# Side-chain edits at the interface of a minibinder and a DinB family protein

A tyrosine on a helix near the C-terminus of the target, a DinB family protein from Cytophagales, offers a binder both a ring to pack against and a hydroxyl for hydrogen bonding. The starting design, a helical minibinder of 65 residues, uses both. All structures and binding effects here are model predictions, and experiments might show otherwise.

Target sequence: MQALQNIYKTRENFIRLLNSLDEEAINRIPYGFNNNIIWNFGHIIVTQQLICYKLSSLPMYVDAQMVDSYRKGTKPQGIVSVEEIETFKQMALNTMDQMEEDLKQRRFQQFQPYTAETFGIRLNNFEEAVGFNAVHEAMHLGYALALNKAVLRELQPSS

Starting binder: MPEWIRRDMERYLSPEDQREFLRIYREARRELGESETLTVFLATVLSYIAAVGDPEHFQELMDEL

The predicted pose of the binder on its target:
């Protein structure tokens, strides 16, 4: 499934961004924004689980606290430590490995149709959901790169 | 990559940003092929441009996702 490979590539690029920054930059909410780079990273992990697993009536690989902290409508609640950031990087790769295996095992047997209201797009089946999720994660990478530009200006304003 | 995307990247992006987005595109194209690469690449670069241009408005949209 091509959409899985797109999600992997997006997450690799997001991890490359995280690896280029220290804890302060990753947590900073720059002027004009109301979230940060790490929130966007947690958000793509949680949203993939909600769209692909919860809507398929399968148990998710993220817990309720992770969902409540990063789901649609949330914002950063405090500093995410270097140790937690490393856990998120592992979770991002592990959840995709788990999804690839679950797909090979044919575990996605039913899907609850869902409307992504902001985009006016109806997802009628799992394949449409995965395709939408690939685009959604790519949008958040672009947003995180914009956060990065703003953060670096605030931390290193002249060159 | 379509010429209009390349021209818009040159117009709206710093040289540093152009290098990063071109690296993202080239790596994905090498691994995934051009058609699917273009879909997710457009989502990334256009979201970046929109967020830089009007972060408050685009942030409200992104918070709804």
């Amino acid at each position: 499934m091509q959409a899985l490979q797109n999600i992997y590539k997006t997450r690799e690029n997001f991890i490359r961004l995280l690896n280029s920054l220290d804890e302060e930059a990753i947590n900073r909410i720059p002027y004009g924004f109301n979230n940060n780079i790490i929130w966007n990273f947690g958000h793509i992990i949680v949203t993939q689980q909600l769209i692909c697993y919860k809507l398929s009536s399968l148990p998710m690989y993220v817990d309720a606290q992770m969902v409540d902290s990063y789901r649609k409508g949330t914002k950063p609640q405090g500093i995410v430590s270097v140790e937690e950031i490393e856990t998120f990087k592992q979770m991002a790769l592990n959840t995709m490995d788990q999804m690839e295996e679950d797909l090979k095992q044919r575990r996605f047997q039913q899907f609850q149709p869902y409307t992504a209201e902001t985009f006016g797009i109806r997802l009628n089946n799992f394949e449409e959901a995965v395709g939408f999720n690939a685009v959604h994660e790519a949008m958040h990478l672009g947003y995180a790169l914009a956060l990065n530009k703003a953060v670096l200006r605030e931390l290193q304003p002249s060159s | 990559m379509p010429e209009w995307i390349r021209r818009d990247m040159e117009r709206y992006l710093s040289p540093e940003d152009q290098r990063e987005f071109l690296r993202i595109y080239r790596e994905a194209r090498r691994e995934l092929g051009e058609s699917e690469t273009l879909t997710v690449f457009l989502a990334t670069v256009l979201s970046y441009i929109a967020a830089v241009g009007d972060p408050e408005h685009f942030q409200e949209l992104m918070d709804e996702l």

At the outset, binder helix 3 lies along target residues A138 to A146, which include that tyrosine, Y143. Helix 4 reaches the target loop at F33 and N34, and helix 2 forms salt bridges with target K9, R16 and K149. Each round compares an edit with the parent, the best design so far.

## Helix 4, the tail and the middle of helix 3

Round 1 applies M62L to a helix 4 methionine resting against target M139, H140 and Y143. Interaction with the target is predicted to be essentially unaffected, and the parent stays. Leucine keeps these neighbours, and its backbone hydrogen-bonds to target H136 and H140, so either hydrophobic side chain seems adequate.

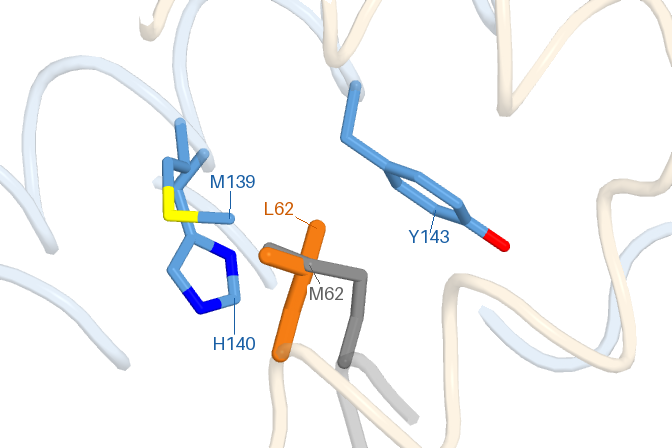
M62L is shown near target M139, H140 and Y143, with the old side chain gray, the new one orange and target residues blue. Throughout, dashed lines are the polar contacts of just the one model drawn; the discussion ignores those that don't recur across predictions.

Round 2 tests Q59K in helix 4, where glutamine touches target N34 and hydrogen-bonds to its backbone and to target Y143. Taken on its own, the edit appears to favor predicted binding, and it is carried forward. Lysine lies against target F33 and N34, while binder V40, D63 and E64 gain contacts with target A134, N34 and T118, respectively. Its long, flexible chain may suit the loop and let the binder settle differently.

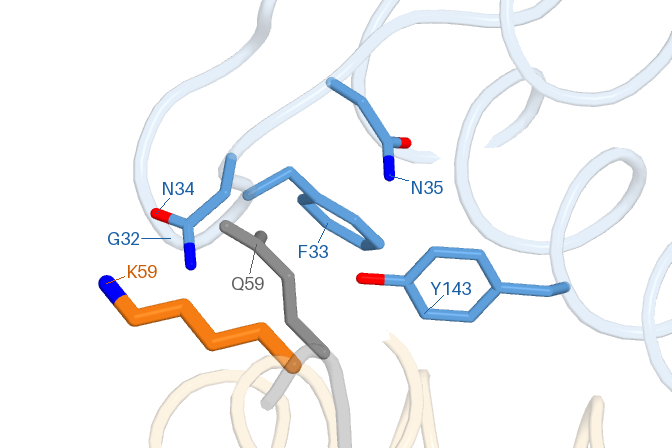
Q59K is shown with target G32 to N35 and Y143.

Round 3 makes S47A at a helix 3 serine facing target M139 and G142. We would expect binding on par with the parent's, so serine remains. Alanine meets the same residues, suggesting that the hydroxyl adds little in this parent.

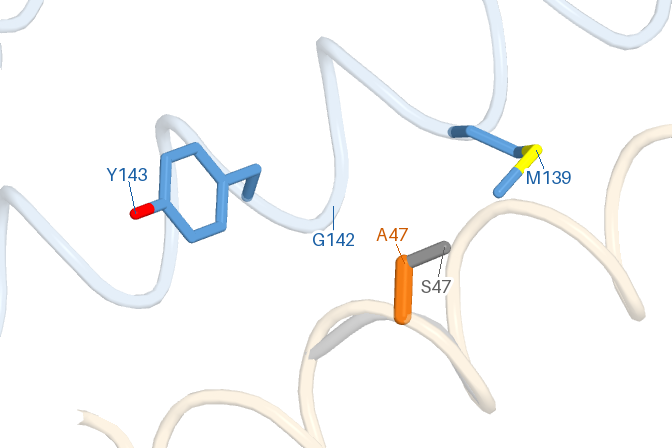
S47A is shown with target M139, G142 and Y143.

Round 4 introduces L65Q at the binder's tail. Leucine contacts target T118, F119 and M139, and its backbone hydrogen-bonds to target H43 and H136. The prediction is that the variant may well bind less avidly, and it is dropped. Glutamine touches target F119, F132 and H136, without those backbone bonds. A polar amide probably suits this largely hydrophobic patch less well.

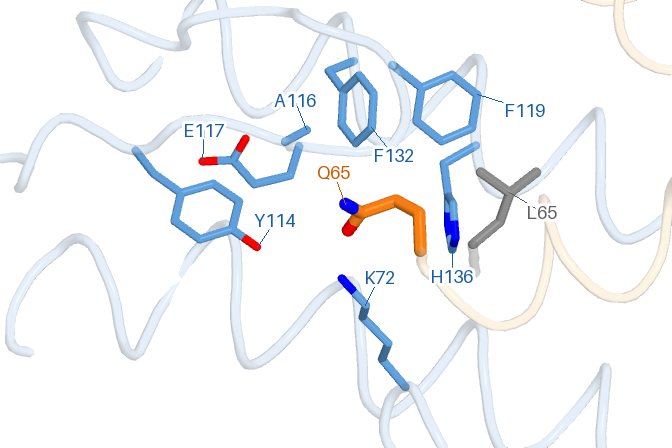
L65Q is shown among target residues including F119, F132 and H136.

Round 5 returns to the serine beside target M139 and G142 with S47W. Computed binding is level with that of the parent, which is kept. Tryptophan leans on target M139 and Y143, but binder F58 loses target Y143 and binder L65 loses target M139. The ring may simply trade existing packing for its own.

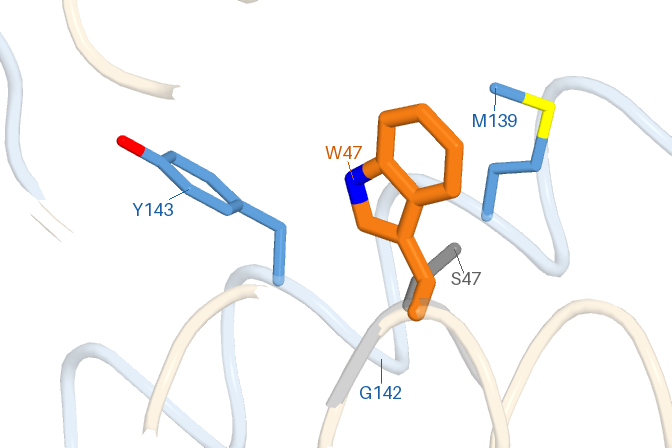
S47W is shown with target M139, G142 and Y143.

Round 6 applies L65Y to the leucine seated against target T118, F119 and M139. Interaction is predicted to be disfavored, and leucine stays. Tyrosine only grazes target K72, and the tail's backbone bonds are gone. Together with L65Q, this suggests that the patch prefers a moderately sized, fully nonpolar side chain.

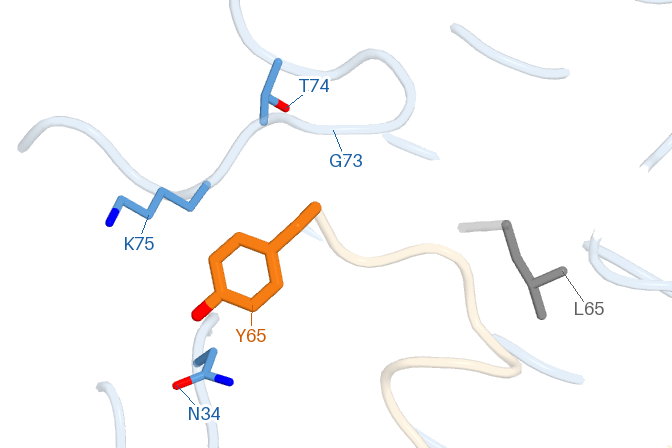
L65Y is shown near target N34, G73, T74 and K75, with the old binder laid onto the new pose.

## Packing along helices 3 and 4

Round 7 tests K59I on the lysine lying against target F33 and N34. By itself, the edit appears to disfavor modelled binding and is discarded. Isoleucine retains both neighbours and adds target Y143, but the contacts that binder V40, D63 and E64 gained with lysine disappear. A short, branched chain may not support the same seating.

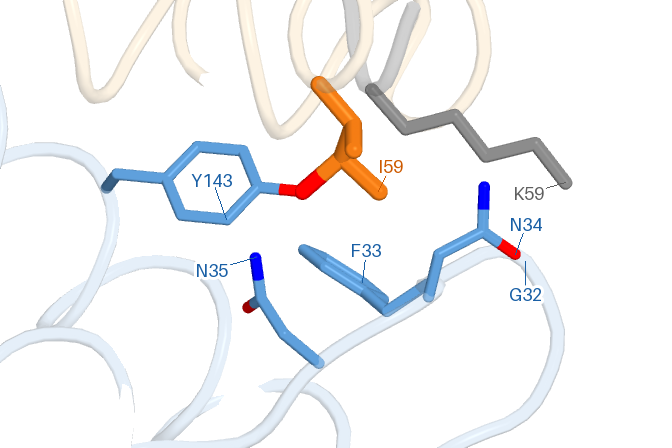
K59I is shown with target G32 to N35 and Y143.

Round 8 makes A43L where a helix 3 alanine abuts target A138. We would expect much weaker binding than the parent's, so alanine is retained. The variant cannot be placed reliably on the target, plausibly because the helices approach too closely here to admit leucine.

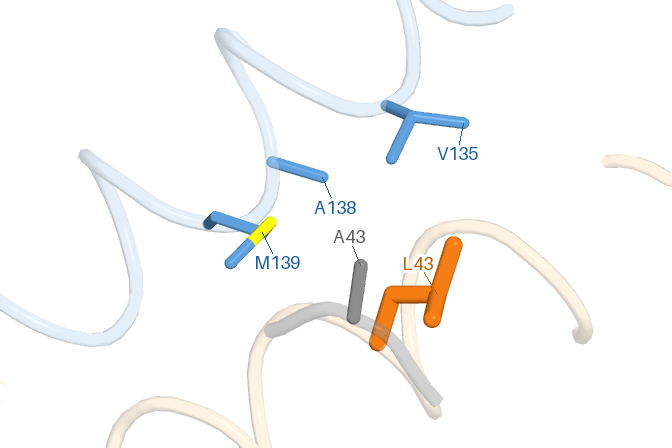
A43L is shown with target V135, A138 and M139.

Round 9 introduces L61I at a helix 4 leucine that just brushes target T118. As modelled, the binder may well bind more avidly, and it becomes the parent. Isoleucine has no persistent target contact, while binder M62 regains target M139 and binder D63 stops packing against target N34. These contacts do not clearly explain the gain.

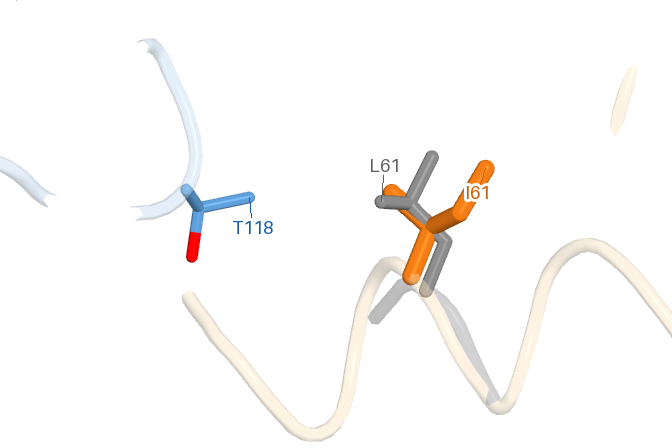
L61I is shown beside target T118.

Round 10 applies K59Q, restoring the original residue where lysine meets target F33 and N34. Predicted binding is far worse than the parent's, and lysine stays. Glutamine rests on target Y143 instead of the loop, and binder D63 loses its hydrogen bond to target N34. Both alternatives to lysine touch target Y143 yet lack the contact between binder V40 and target A134, so overall seating probably matters more than reaching the tyrosine from here.

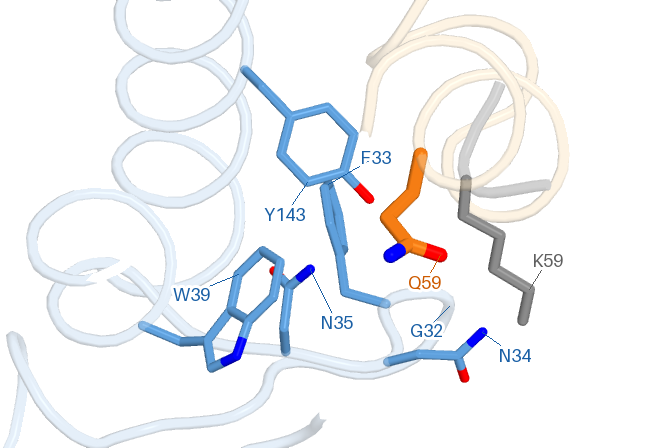
K59Q is shown with target G32 to N35, W39 and Y143.

## Helix 1 and the flanks of helix 3

Round 11 tests D8W at a helix 1 aspartate with no lasting target contact. Interaction is predicted to be favored, and the edit is adopted. Tryptophan likewise finds no steady partner in this structure. Binder E36 gains a backbone hydrogen bond to target N6 and binder E27 loses its salt bridge to target K9, which leaves the benefit unexplained.

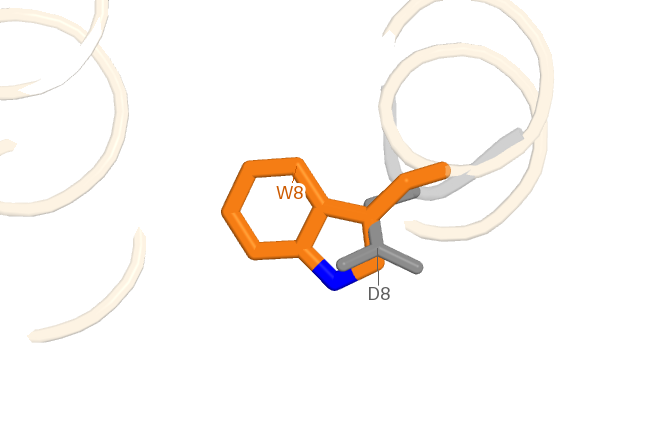
D8W is shown with no target residue near enough to draw.

Round 12 makes Y48E at the helix 3 tyrosine covering target G142, L145 and A146. In isolation, the edit appears to disfavor computed binding strongly and is rejected. Glutamate holds no stable contact, and the binder shifts, losing helix 2 contacts while its W4 reaches target F119. Glycine leaves a shallow hollow in a helix surface, which a flat ring probably covers far better than a carboxylate that prefers water.

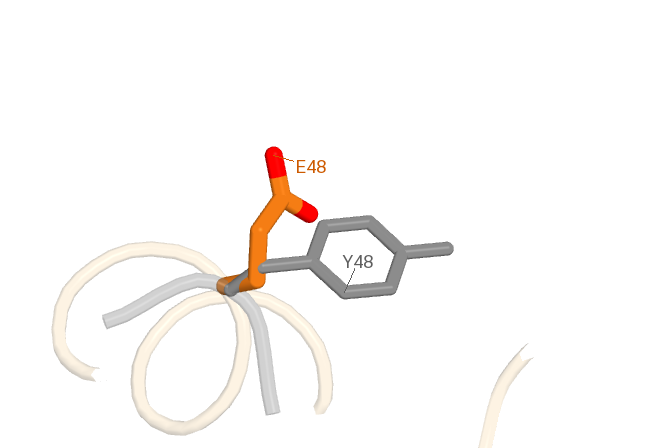
Y48E is shown with the old binder laid onto the new pose and no target residue near enough to draw.

Round 13 introduces A51Y at a helix 3 alanine touching target Y143. Binding is expected to be much weaker than that of the parent, which stands. No dependable bound arrangement emerges. As at binder position 43, there is likely too little room for a bulky replacement.

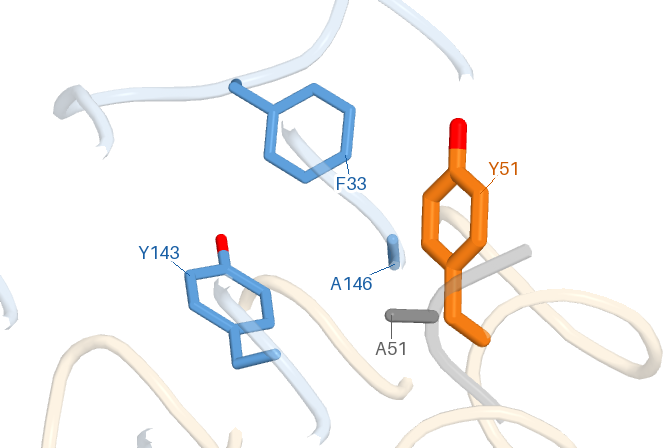
A51Y is shown with target F33, Y143 and A146.

Round 14 applies T37D near the start of helix 3, where threonine lightly contacts target N6. By prediction, the binder may well bind far more avidly, and this variant becomes the parent. Aspartate hydrogen-bonds to target Q2 and N6 and packs against the former. Binder W4 now meets target F119, V135 and M139, while helix 2 gives up contacts, including the like-charge approach of binder R23 to target R16. The gain may reflect both the carboxylate accepting bonds from target amides and this wider rearrangement.

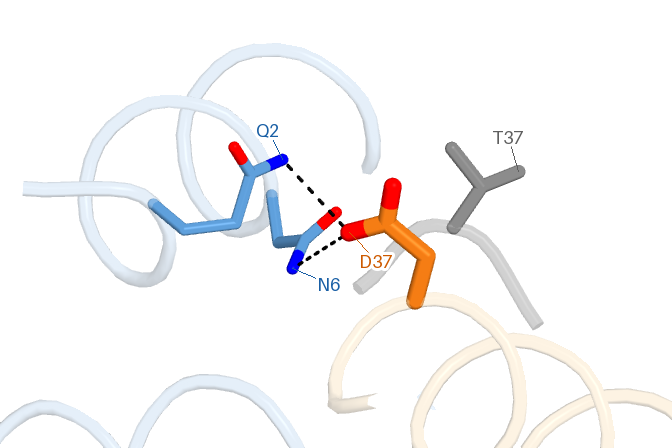
T37D is shown with target Q2 and N6.

Round 15 tests R7L on a helix 1 arginine that hydrogen-bonds to the backbone of target F119. Modelled binding is on par with the parent's, and arginine remains. Leucine makes no sustained contact, implying that the bond contributes little, perhaps because water competes for it.

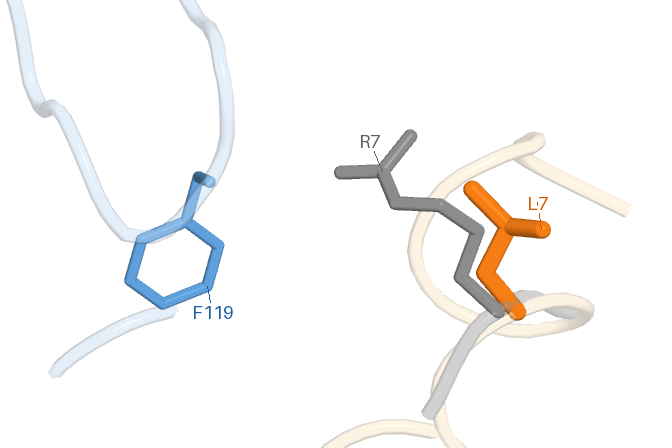
R7L is shown beside target F119.

Round 16 makes D37E at the aspartate bonded to target Q2 and N6. Interaction is expected to be about unchanged, so aspartate stays. The longer glutamate forms a salt bridge with target K9 instead. This polar patch seems to offer either acid a suitable partner.

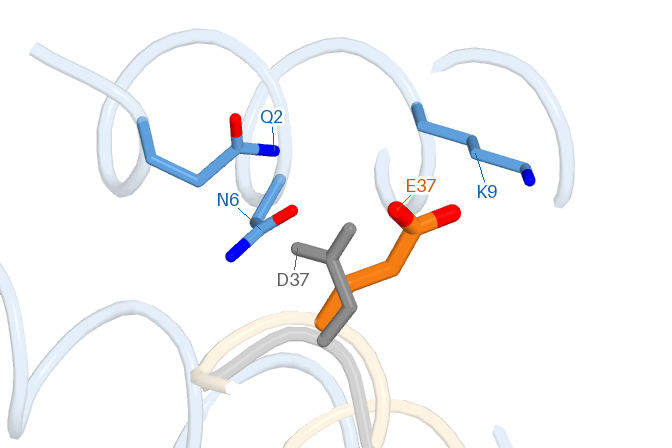
D37E is shown with target Q2, N6 and K9.

Round 17 introduces Y48R at the tyrosine over target G142, L145 and A146. Taken alone, the edit appears to disfavor predicted binding sharply and is not kept. The variant has no trustworthy placement on the target. Since both charges fare poorly here, the surface probably calls for uncharged packing.

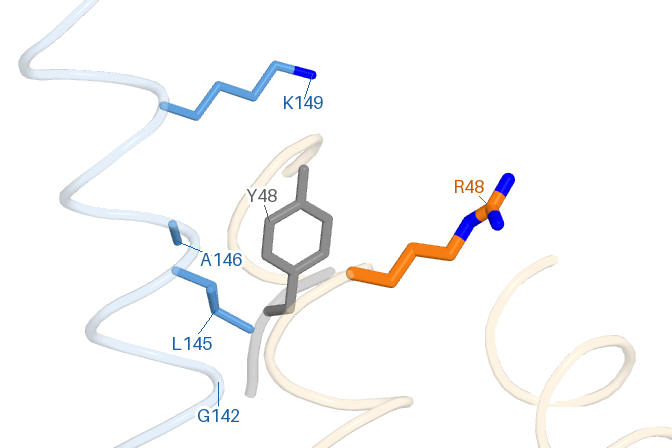
Y48R is shown near target G142, L145, A146 and K149, with the variant laid onto the earlier design's pose.

## The whole interface

The best design carries D8W/T37D/Q59K/L61I and is predicted to bind far better than the start, with a confidently modelled interface.

Final binder: MPEWIRRWMERYLSPEDQREFLRIYREARRELGESEDLTVFLATVLSYIAAVGDPEHFKEIMDEL

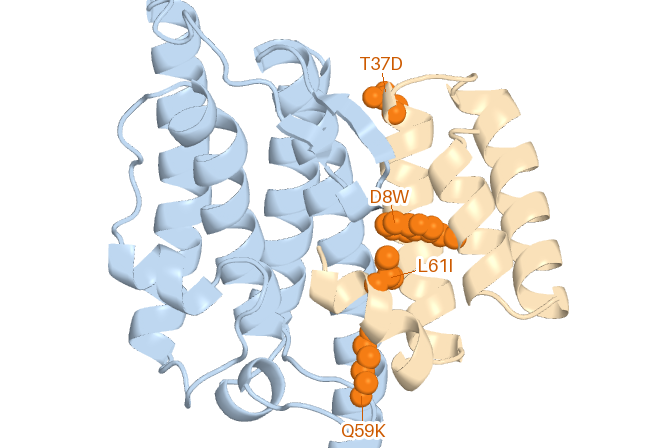
The final complex is shown with the target pale blue, the binder pale orange and side chains that differ from the start as orange spheres.

The predictions favor a close-fitting binder helix 3, with tyrosine at 48 over target G142, L145 and A146, small residues at 43 and 51, and an acid at 37 facing target Q2, N6 and K9. Further along, they favor lysine at 59 against target F33 and N34, isoleucine at 61, and leucine at 65 on the patch formed by target T118, F119 and M139. Tryptophan at binder position 8 also packs on that patch in the final complex, although its predicted benefit precedes the contact.

Binder positions 7, 47 and 62 tolerate the replacements tried. The predictions argue against bulk at 43 or 51, charge at 48, glutamine or isoleucine at 59, and glutamine or tyrosine at 65.